Biochemist: The target is bacterial bis(5'-nucleosyl)-tetraphosphatase (symmetrical).

Target sequence: MSTIRQQIEAVRAEYARLPAGLLAHVERVVAEARDLAARWDLDLDRVELAAWGHDLFRAHPPADQLRLAAEAGLPITETDRLEPVLLHGPIAAVVLRERLGITDDEALAAVRDHTLGAAEMPLIAKVILLADKFEPRKRQRTPVMREIRRLARRDLDAALLCWADWKWVEERTHGWVSHPAHWTARVRWVAEHHADRALPPILPLDDDADPAFGA

Starting minibinder: MSEEEKKKILSMDLDEFVKWLDEHKGNILAGYFDPKEIREIAKKLLEFAKKNKDKLNKEILYNEFIKLIVDKM

A model of the two together, with the target as the first chain:
Amino acid sequence: MSTIRQQIEAVRAEYARLPAGLLAHVERVVAEARDLAARWDLDLDRVELAAWGHDLFRAHPPADQLRLAAEAGLPITETDRLEPVLLHGPIAAVVLRERLGITDDEALAAVRDHTLGAAEMPLIAKVILLADKFEPRKRQRTPVMREIRRLARRDLDAALLCWADWKWVEERTHGWVSHPAHWTARVRWVAEHHADRALPPILPLDDDADPAFGA
Amino acid sequence: MSEEEKKKILSMDLDEFVKWLDEHKGNILAGYFDPKEIREIAKKLLEFAKKNKDKLNKEILYNEFIKLIVDKM
């Protein structure tokens, strides 16, 4: 039986054959996720394991994403076929369980659901999703993530919904396809966490001030 | 990738290709890159496509796109 520290090292070893830029991104997510987890009294080793695991398949070619998802018996929607990279979280969760022996279902859910969210979000999954959205390089490039990050340190569920609504507006403004699972998750978050209180505000897009994109 | 799509891409200037890339891959890029970085990625990808026109297909173009973005994350 491997310890959680041994499991973390096994996941980290996979990056020796992955692009250095991906490793750099994941290192920033690990640091951000640990910092956020500490504010919410989460087990930092469990959070670190999920953070290291979340992007193992992010750099894989789209044909590999589709093949691996099919071999794993994962559902593949029409949106996934248009954008196979959306499968990298679910694929990583299956691989962590089946090939690396990870049995922590909540940590695996954090890996699986880190891009789009899910109706059921254990605390660790909320932390990983948010850390992936506002790690230092991302919040430098998308300053609104600083506001969402400040909210996450006080109210994770408000931060999740704030991010989801911001992302929805971004997708609509640019005419991008939205994954149905993202909307399904958002609906459940409102019902579970916001039924009796005002919703957080919809934050502006950074490029709303640029007429070339906003016109 | 149809021959029509290939011809369309190969005839684009950078401004046209940036718009095309935003339409097809903008959601993937937006979390990681600002507009200047996206334009740099688009420039390299379009140059790659034109340099490799004889062998270009959807898979080759997408693989180069992934390589370009993971180098800059």

Structural biologist: All structures and binding effects here are computed predictions, not experimental measurements.

Biochemist: The first variant is Y32→Q. This binder loop tyrosine rests against target H25 and K138, and its backbone hydrogen-bonds to R141. What consequence does that have for binding?

Structural biologist: Predicted binding becomes stronger, so this variant becomes the parent. Glutamine keeps the K138 and R141 contacts but loses H25, while binder N27 gains a hydrogen bond to the backbone of target V177. A slimmer polar side chain may suit these charged surroundings better.

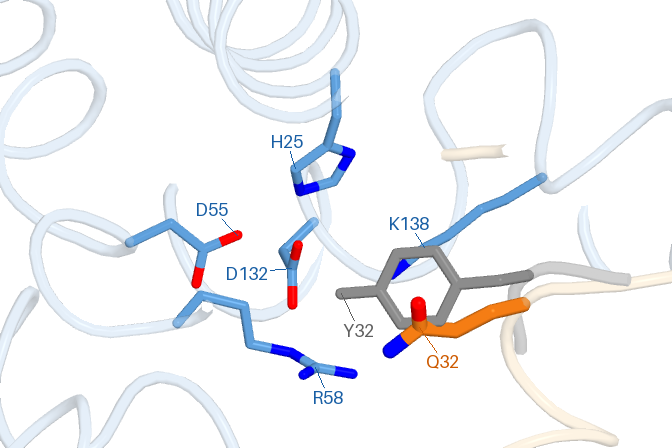
Y32→Q near target H25, R58 and K138, with the old side chain gray, the new one orange and target residues blue. Here and below, any dashes link polar atoms that lie close in one sampled model; the discussion ignores those that don't recur across predictions.

Biochemist: Binder K25, in helix 2, forms a salt bridge with target E83, and D71, in helix 4, grazes target G21. Is K25→M with D71→I predicted to improve, impair or maintain binding?

Structural biologist: It is predicted to impair binding greatly, and no reliable pose emerges. Methionine cannot form the salt bridge, a plausible cause, though the substitutions aren't separated.

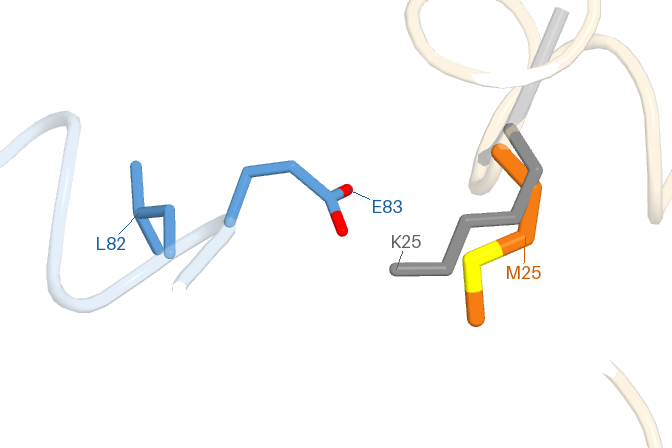
K25→M, overlaid on the parent's pose, near target L82 and E83.

Biochemist: K25→I changes that lysine again, alongside E37→R in helix 3, where the glutamate pairs with target R137 and R141. What's the effect?

Structural biologist: Negative, strongly so in the prediction, with no dependable placement. Both positions give up complementary charges, and the new arginine may also repel the target's arginines.

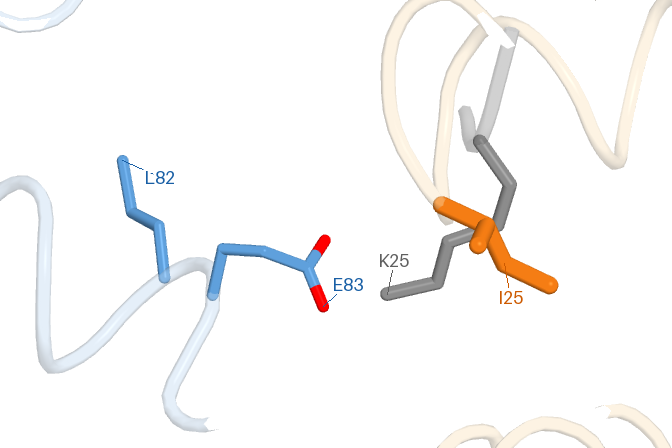
K25→I, superimposed on the parent's pose, beside target L82 and E83.

Biochemist: E37→D shortens that same glutamate, while Y62→G removes a helix 4 ring that lies against target P62 and P84 and hydrogen-bonds to E83. What happens to binding?

Structural biologist: It is predicted to become much weaker, and the pose is uncertain. Aspartate may not reach the arginines, while glycine sacrifices packing and could loosen the helix. Either might be responsible.

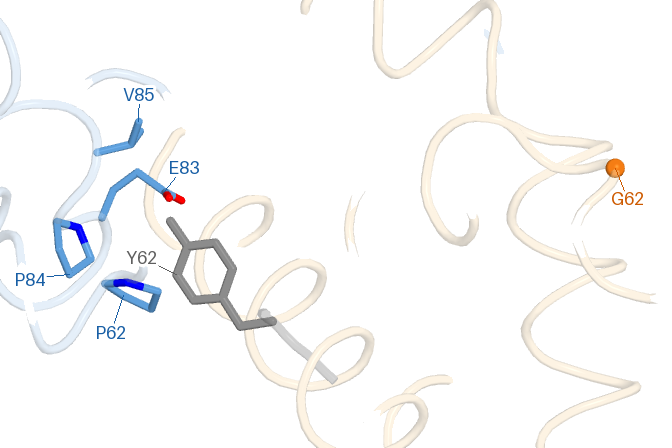
Y62→G, overlaid on the parent's pose, with target P62, E83, P84 and V85.

Biochemist: Binder E59, in helix 4, only brushes target A63. Is E59→L expected to improve, impair or maintain binding?

Structural biologist: It is expected to impair binding severely, leaving no trustworthy pose. That faint contact doesn't explain so large a loss.

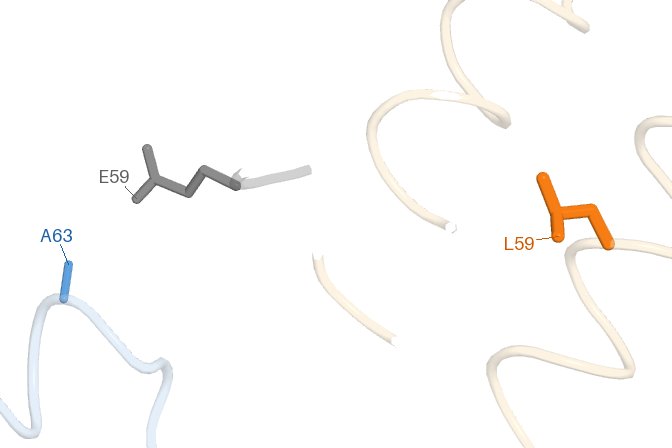
E59→L, placed on the parent's pose, near target A63.

Biochemist: A30→V enlarges a loop alanine that sits against target W176, and E37→W replaces the partner of target R137 and R141. What's the effect?

Structural biologist: Strongly negative in the model, without a reliable pose. Valine might crowd W176, and tryptophan cannot form salt bridges, but this pair doesn't show whether valine alone does harm.

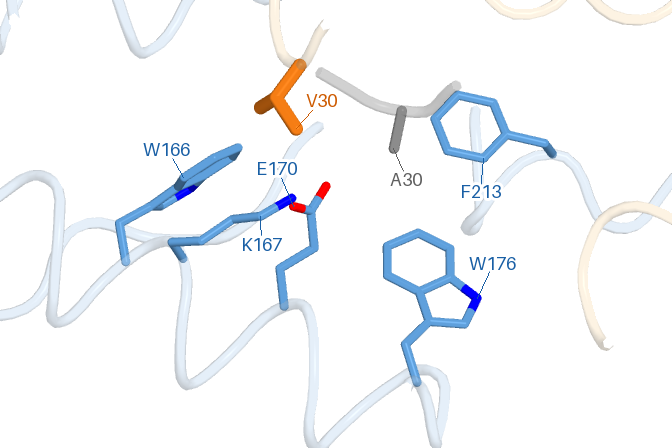
A30→V, overlaid on the parent's pose, near target W166, K167 and W176.

Biochemist: Binder N27, in helix 2, hydrogen-bonds to target K167, E171 and the V177 backbone, and nestles against E171 and W176. What consequence does N27→V have?

Structural biologist: Computed binding becomes far weaker. Valine loses all those contacts and touches target E83 instead. The asparagine amide both donates and accepts hydrogen bonds, which this site probably requires.

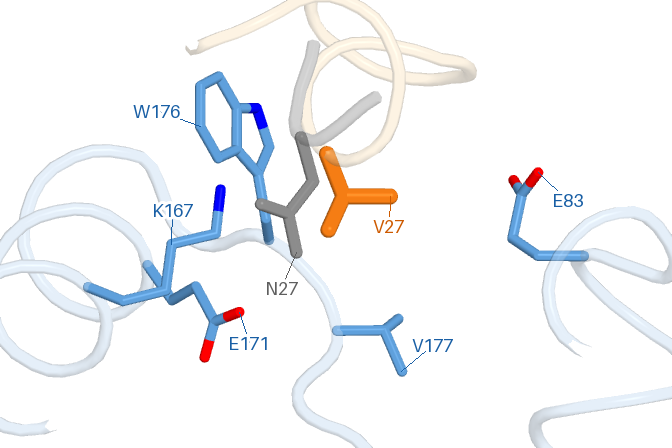
N27→V with target E83, K167, E171, W176 and V177.

Biochemist: Binder loop residue D34 just reaches target R141. What's your estimate for D34→W?

Structural biologist: It is predicted to impair binding greatly, and the binder's placement is unresolved. Losing negative charge near an arginine, or forcing a bulky ring into the loop, could account for it.

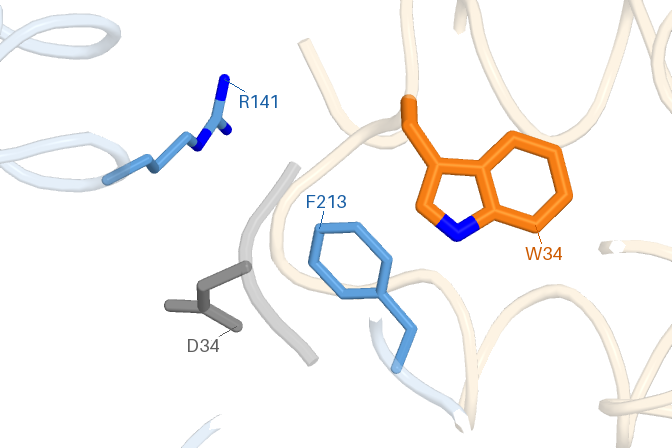
D34→W, superimposed on the parent's pose, near target R141 and F213.

Biochemist: Binder P35, in helix 3, leans on target F213, and D71 skims target G21. What's the effect of P35→D with D71→G?

Structural biologist: Negative, by a wide predicted margin. Neither new residue holds a steady target contact. Lost proline packing or a more flexible helix 4 could each contribute.

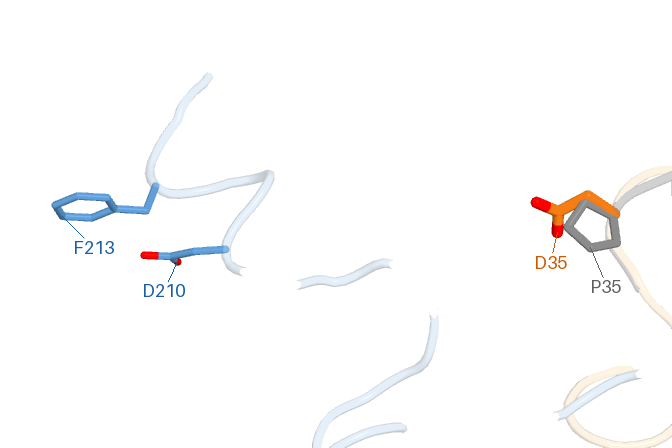
P35→D with target D210 and F213.

Biochemist: What does E37→W do alone, at the position that pairs with target R137 and R141?

Structural biologist: Modelled binding becomes much weaker, with no convincing pose, so this substitution is damaging even without A30→V. Glutamate's charge and reach probably both matter, which fits the arginine and aspartate variants, although those carried other changes.

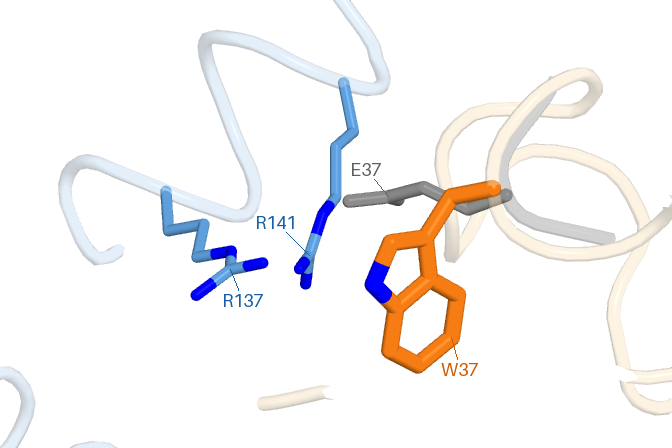
E37→W, overlaid on the parent's pose, beside target R137 and R141.

Biochemist: Binder I69, in helix 4, makes glancing contact with target R58. Is I69→V expected to improve, impair or maintain binding?

Structural biologist: Predicted binding improves, so I69→V joins Y32→Q in the parent. Valine still only grazes R58, while binder Y62 loses its packing against target P62 and its hydrogen bond to E83. These contacts don't explain the gain.

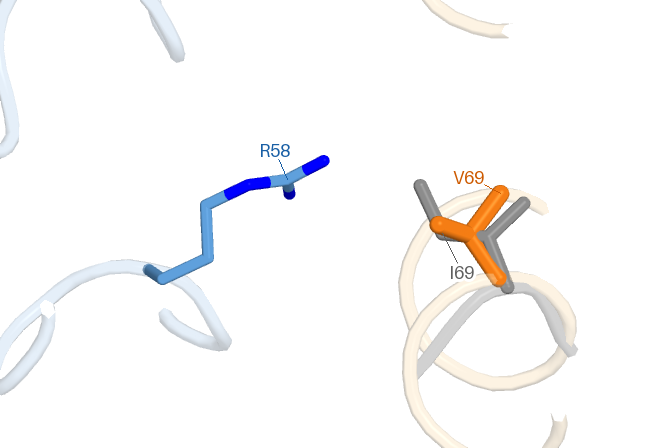
I69→V near target R58.

Biochemist: Also in helix 4, V70 fits against target P19, L22 and A59, and the K72 backbone hydrogen-bonds to target R141. What's the effect of V70→W with K72→E?

Structural biologist: Strongly negative, the prediction says. Tryptophan extends its contacts to target G21 and R58, but glutamate finds no steady partner. Binder N27 loses its E171 packing and V177 bond, and binder M73 leaves target L22. The large ring may displace the binder, though the charge reversal could also matter.

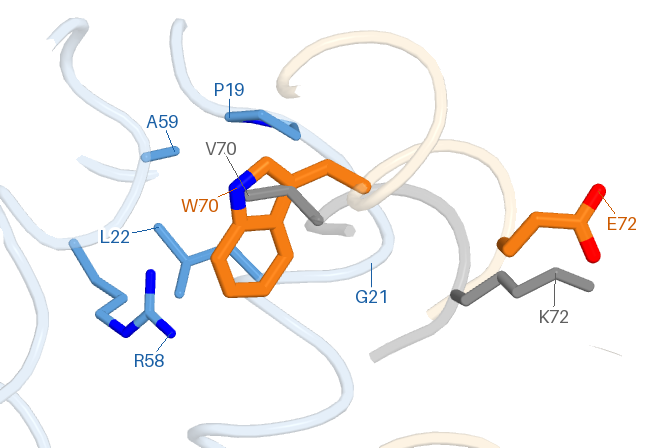
V70→W and K72→E with target P19, G21, L22, R58 and A59.

Biochemist: Binder K50, in helix 3, has no lasting target contact. What consequence does K50→R have?

Structural biologist: Essentially none; predicted binding is about the same, and the parent stays. Arginine makes no steady contact either, although binder P35 loses a contact with target D210. Conserving charge away from the interface probably changes little.

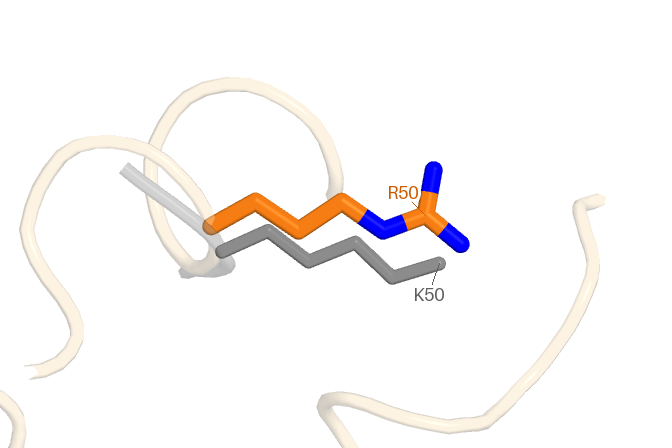
K50→R, with no target residue close enough to draw.

Biochemist: Binder A30 rests on target W176, and Y62 now only brushes target P62. What's your estimate for A30→R with Y62→I?

Structural biologist: The pair is expected to impair binding greatly. Arginine lies against target H174 and W176, and isoleucine against P62. However, binder D22 loses its backbone bond to W176, and N27 loses its hold on target E171. Arginine may crowd that region, but its effect isn't isolated.

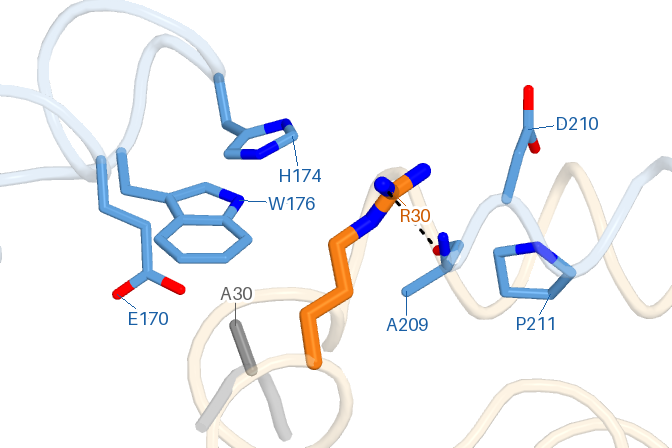
A30→R near target E170, H174 and W176.

Biochemist: Binder E5, in helix 1, has no steady target partner, and H24, in helix 2, grazes target E83. What's the effect of E5→L with H24→K?

Structural biologist: Positive in the prediction, and both enter the parent. Leucine still has no partner, and lysine only grazes E83. Elsewhere, binder D22 gains a hydrogen bond to target H174, D34 settles against target R141, and I66 against target P62. Lysine might attract E83, or leucine stabilize its helix, but neither can be credited alone.

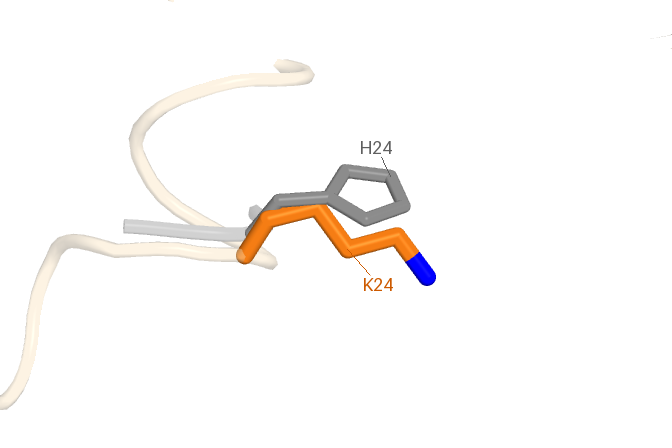
H24→K, with no target residue near enough to show.

Biochemist: Binder Q32 now contacts target R141 through a backbone hydrogen bond. What happens when Q32→Y restores the loop's tyrosine?

Structural biologist: Predicted binding becomes far weaker, so glutamine stays. Tyrosine keeps that bond and meets target K138. Binder I28, E37 and Y62 gain contacts with target V85, R137 and P62 respectively, while the D34 and I66 contacts just gained disappear. That exchange doesn't readily explain the loss, but the preference matches the first variant.

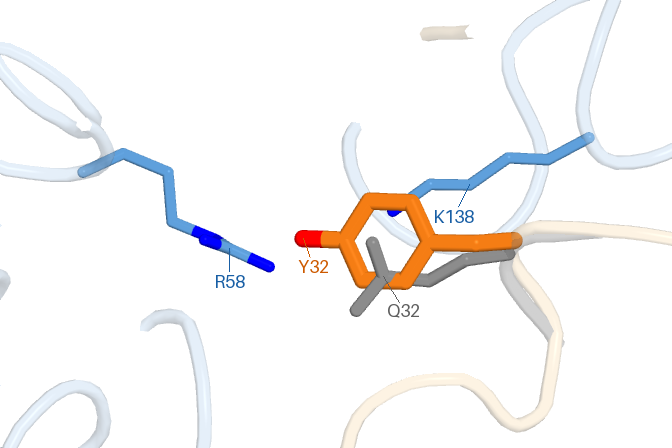
Q32→Y near target R58 and K138.

Biochemist: Binder D22, in helix 2, hydrogen-bonds to target H174 and lies against W176, also bonding to it through the backbone. Is D22→N predicted to improve, impair or maintain binding?

Structural biologist: It is expected to maintain binding, and the parent is retained. Asparagine keeps only the backbone bond, while binder I28 gains contact with target V85. The aspartate's charge therefore seems dispensable.

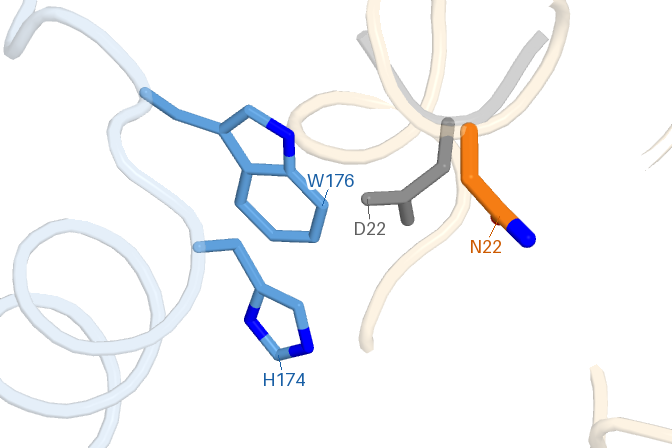
D22→N beside target H174 and W176.

Biochemist: Which design ranks best overall?

Structural biologist: The one carrying E5→L, H24→K, Y32→Q and I69→V. It is predicted to bind far better than the start, with a confidently modelled interface.

Final sequence: MSEELKKKILSMDLDEFVKWLDEKKGNILAGQFDPKEIREIAKKLLEFAKKNKDKLNKEILYNEFIKLVVDKM

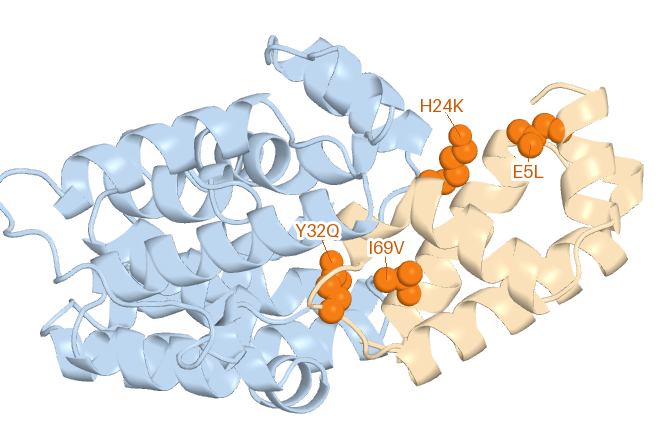
The final complex, with the target pale blue, the binder pale orange and side chains that differ from the start as orange spheres.

Biochemist: So what does this target want from a binder?

Structural biologist: The predictions favor an amide at binder position 27, bonding to target K167, E171 and V177, and complementary charges: binder K25 opposite target E83, and E37 opposite target R141. They prefer glutamine to tyrosine at 32, and valine to isoleucine at 69. Nonpolar packing comes from binder A30 on target W176, I66 on target A59 and P62, V70 on target P19, L22 and A59, and M73 on target L22 and H25. Binder positions 22, 32, 72 and 73 add backbone hydrogen bonds.

They disfavor the hydrophobic replacements tried at binder N27, D34, E37 and E59. Keeping K25 and avoiding bulk at 30 and 70 also look prudent, though that evidence comes from paired substitutions. A larger side chain can touch more of this target while predicted binding gets weaker.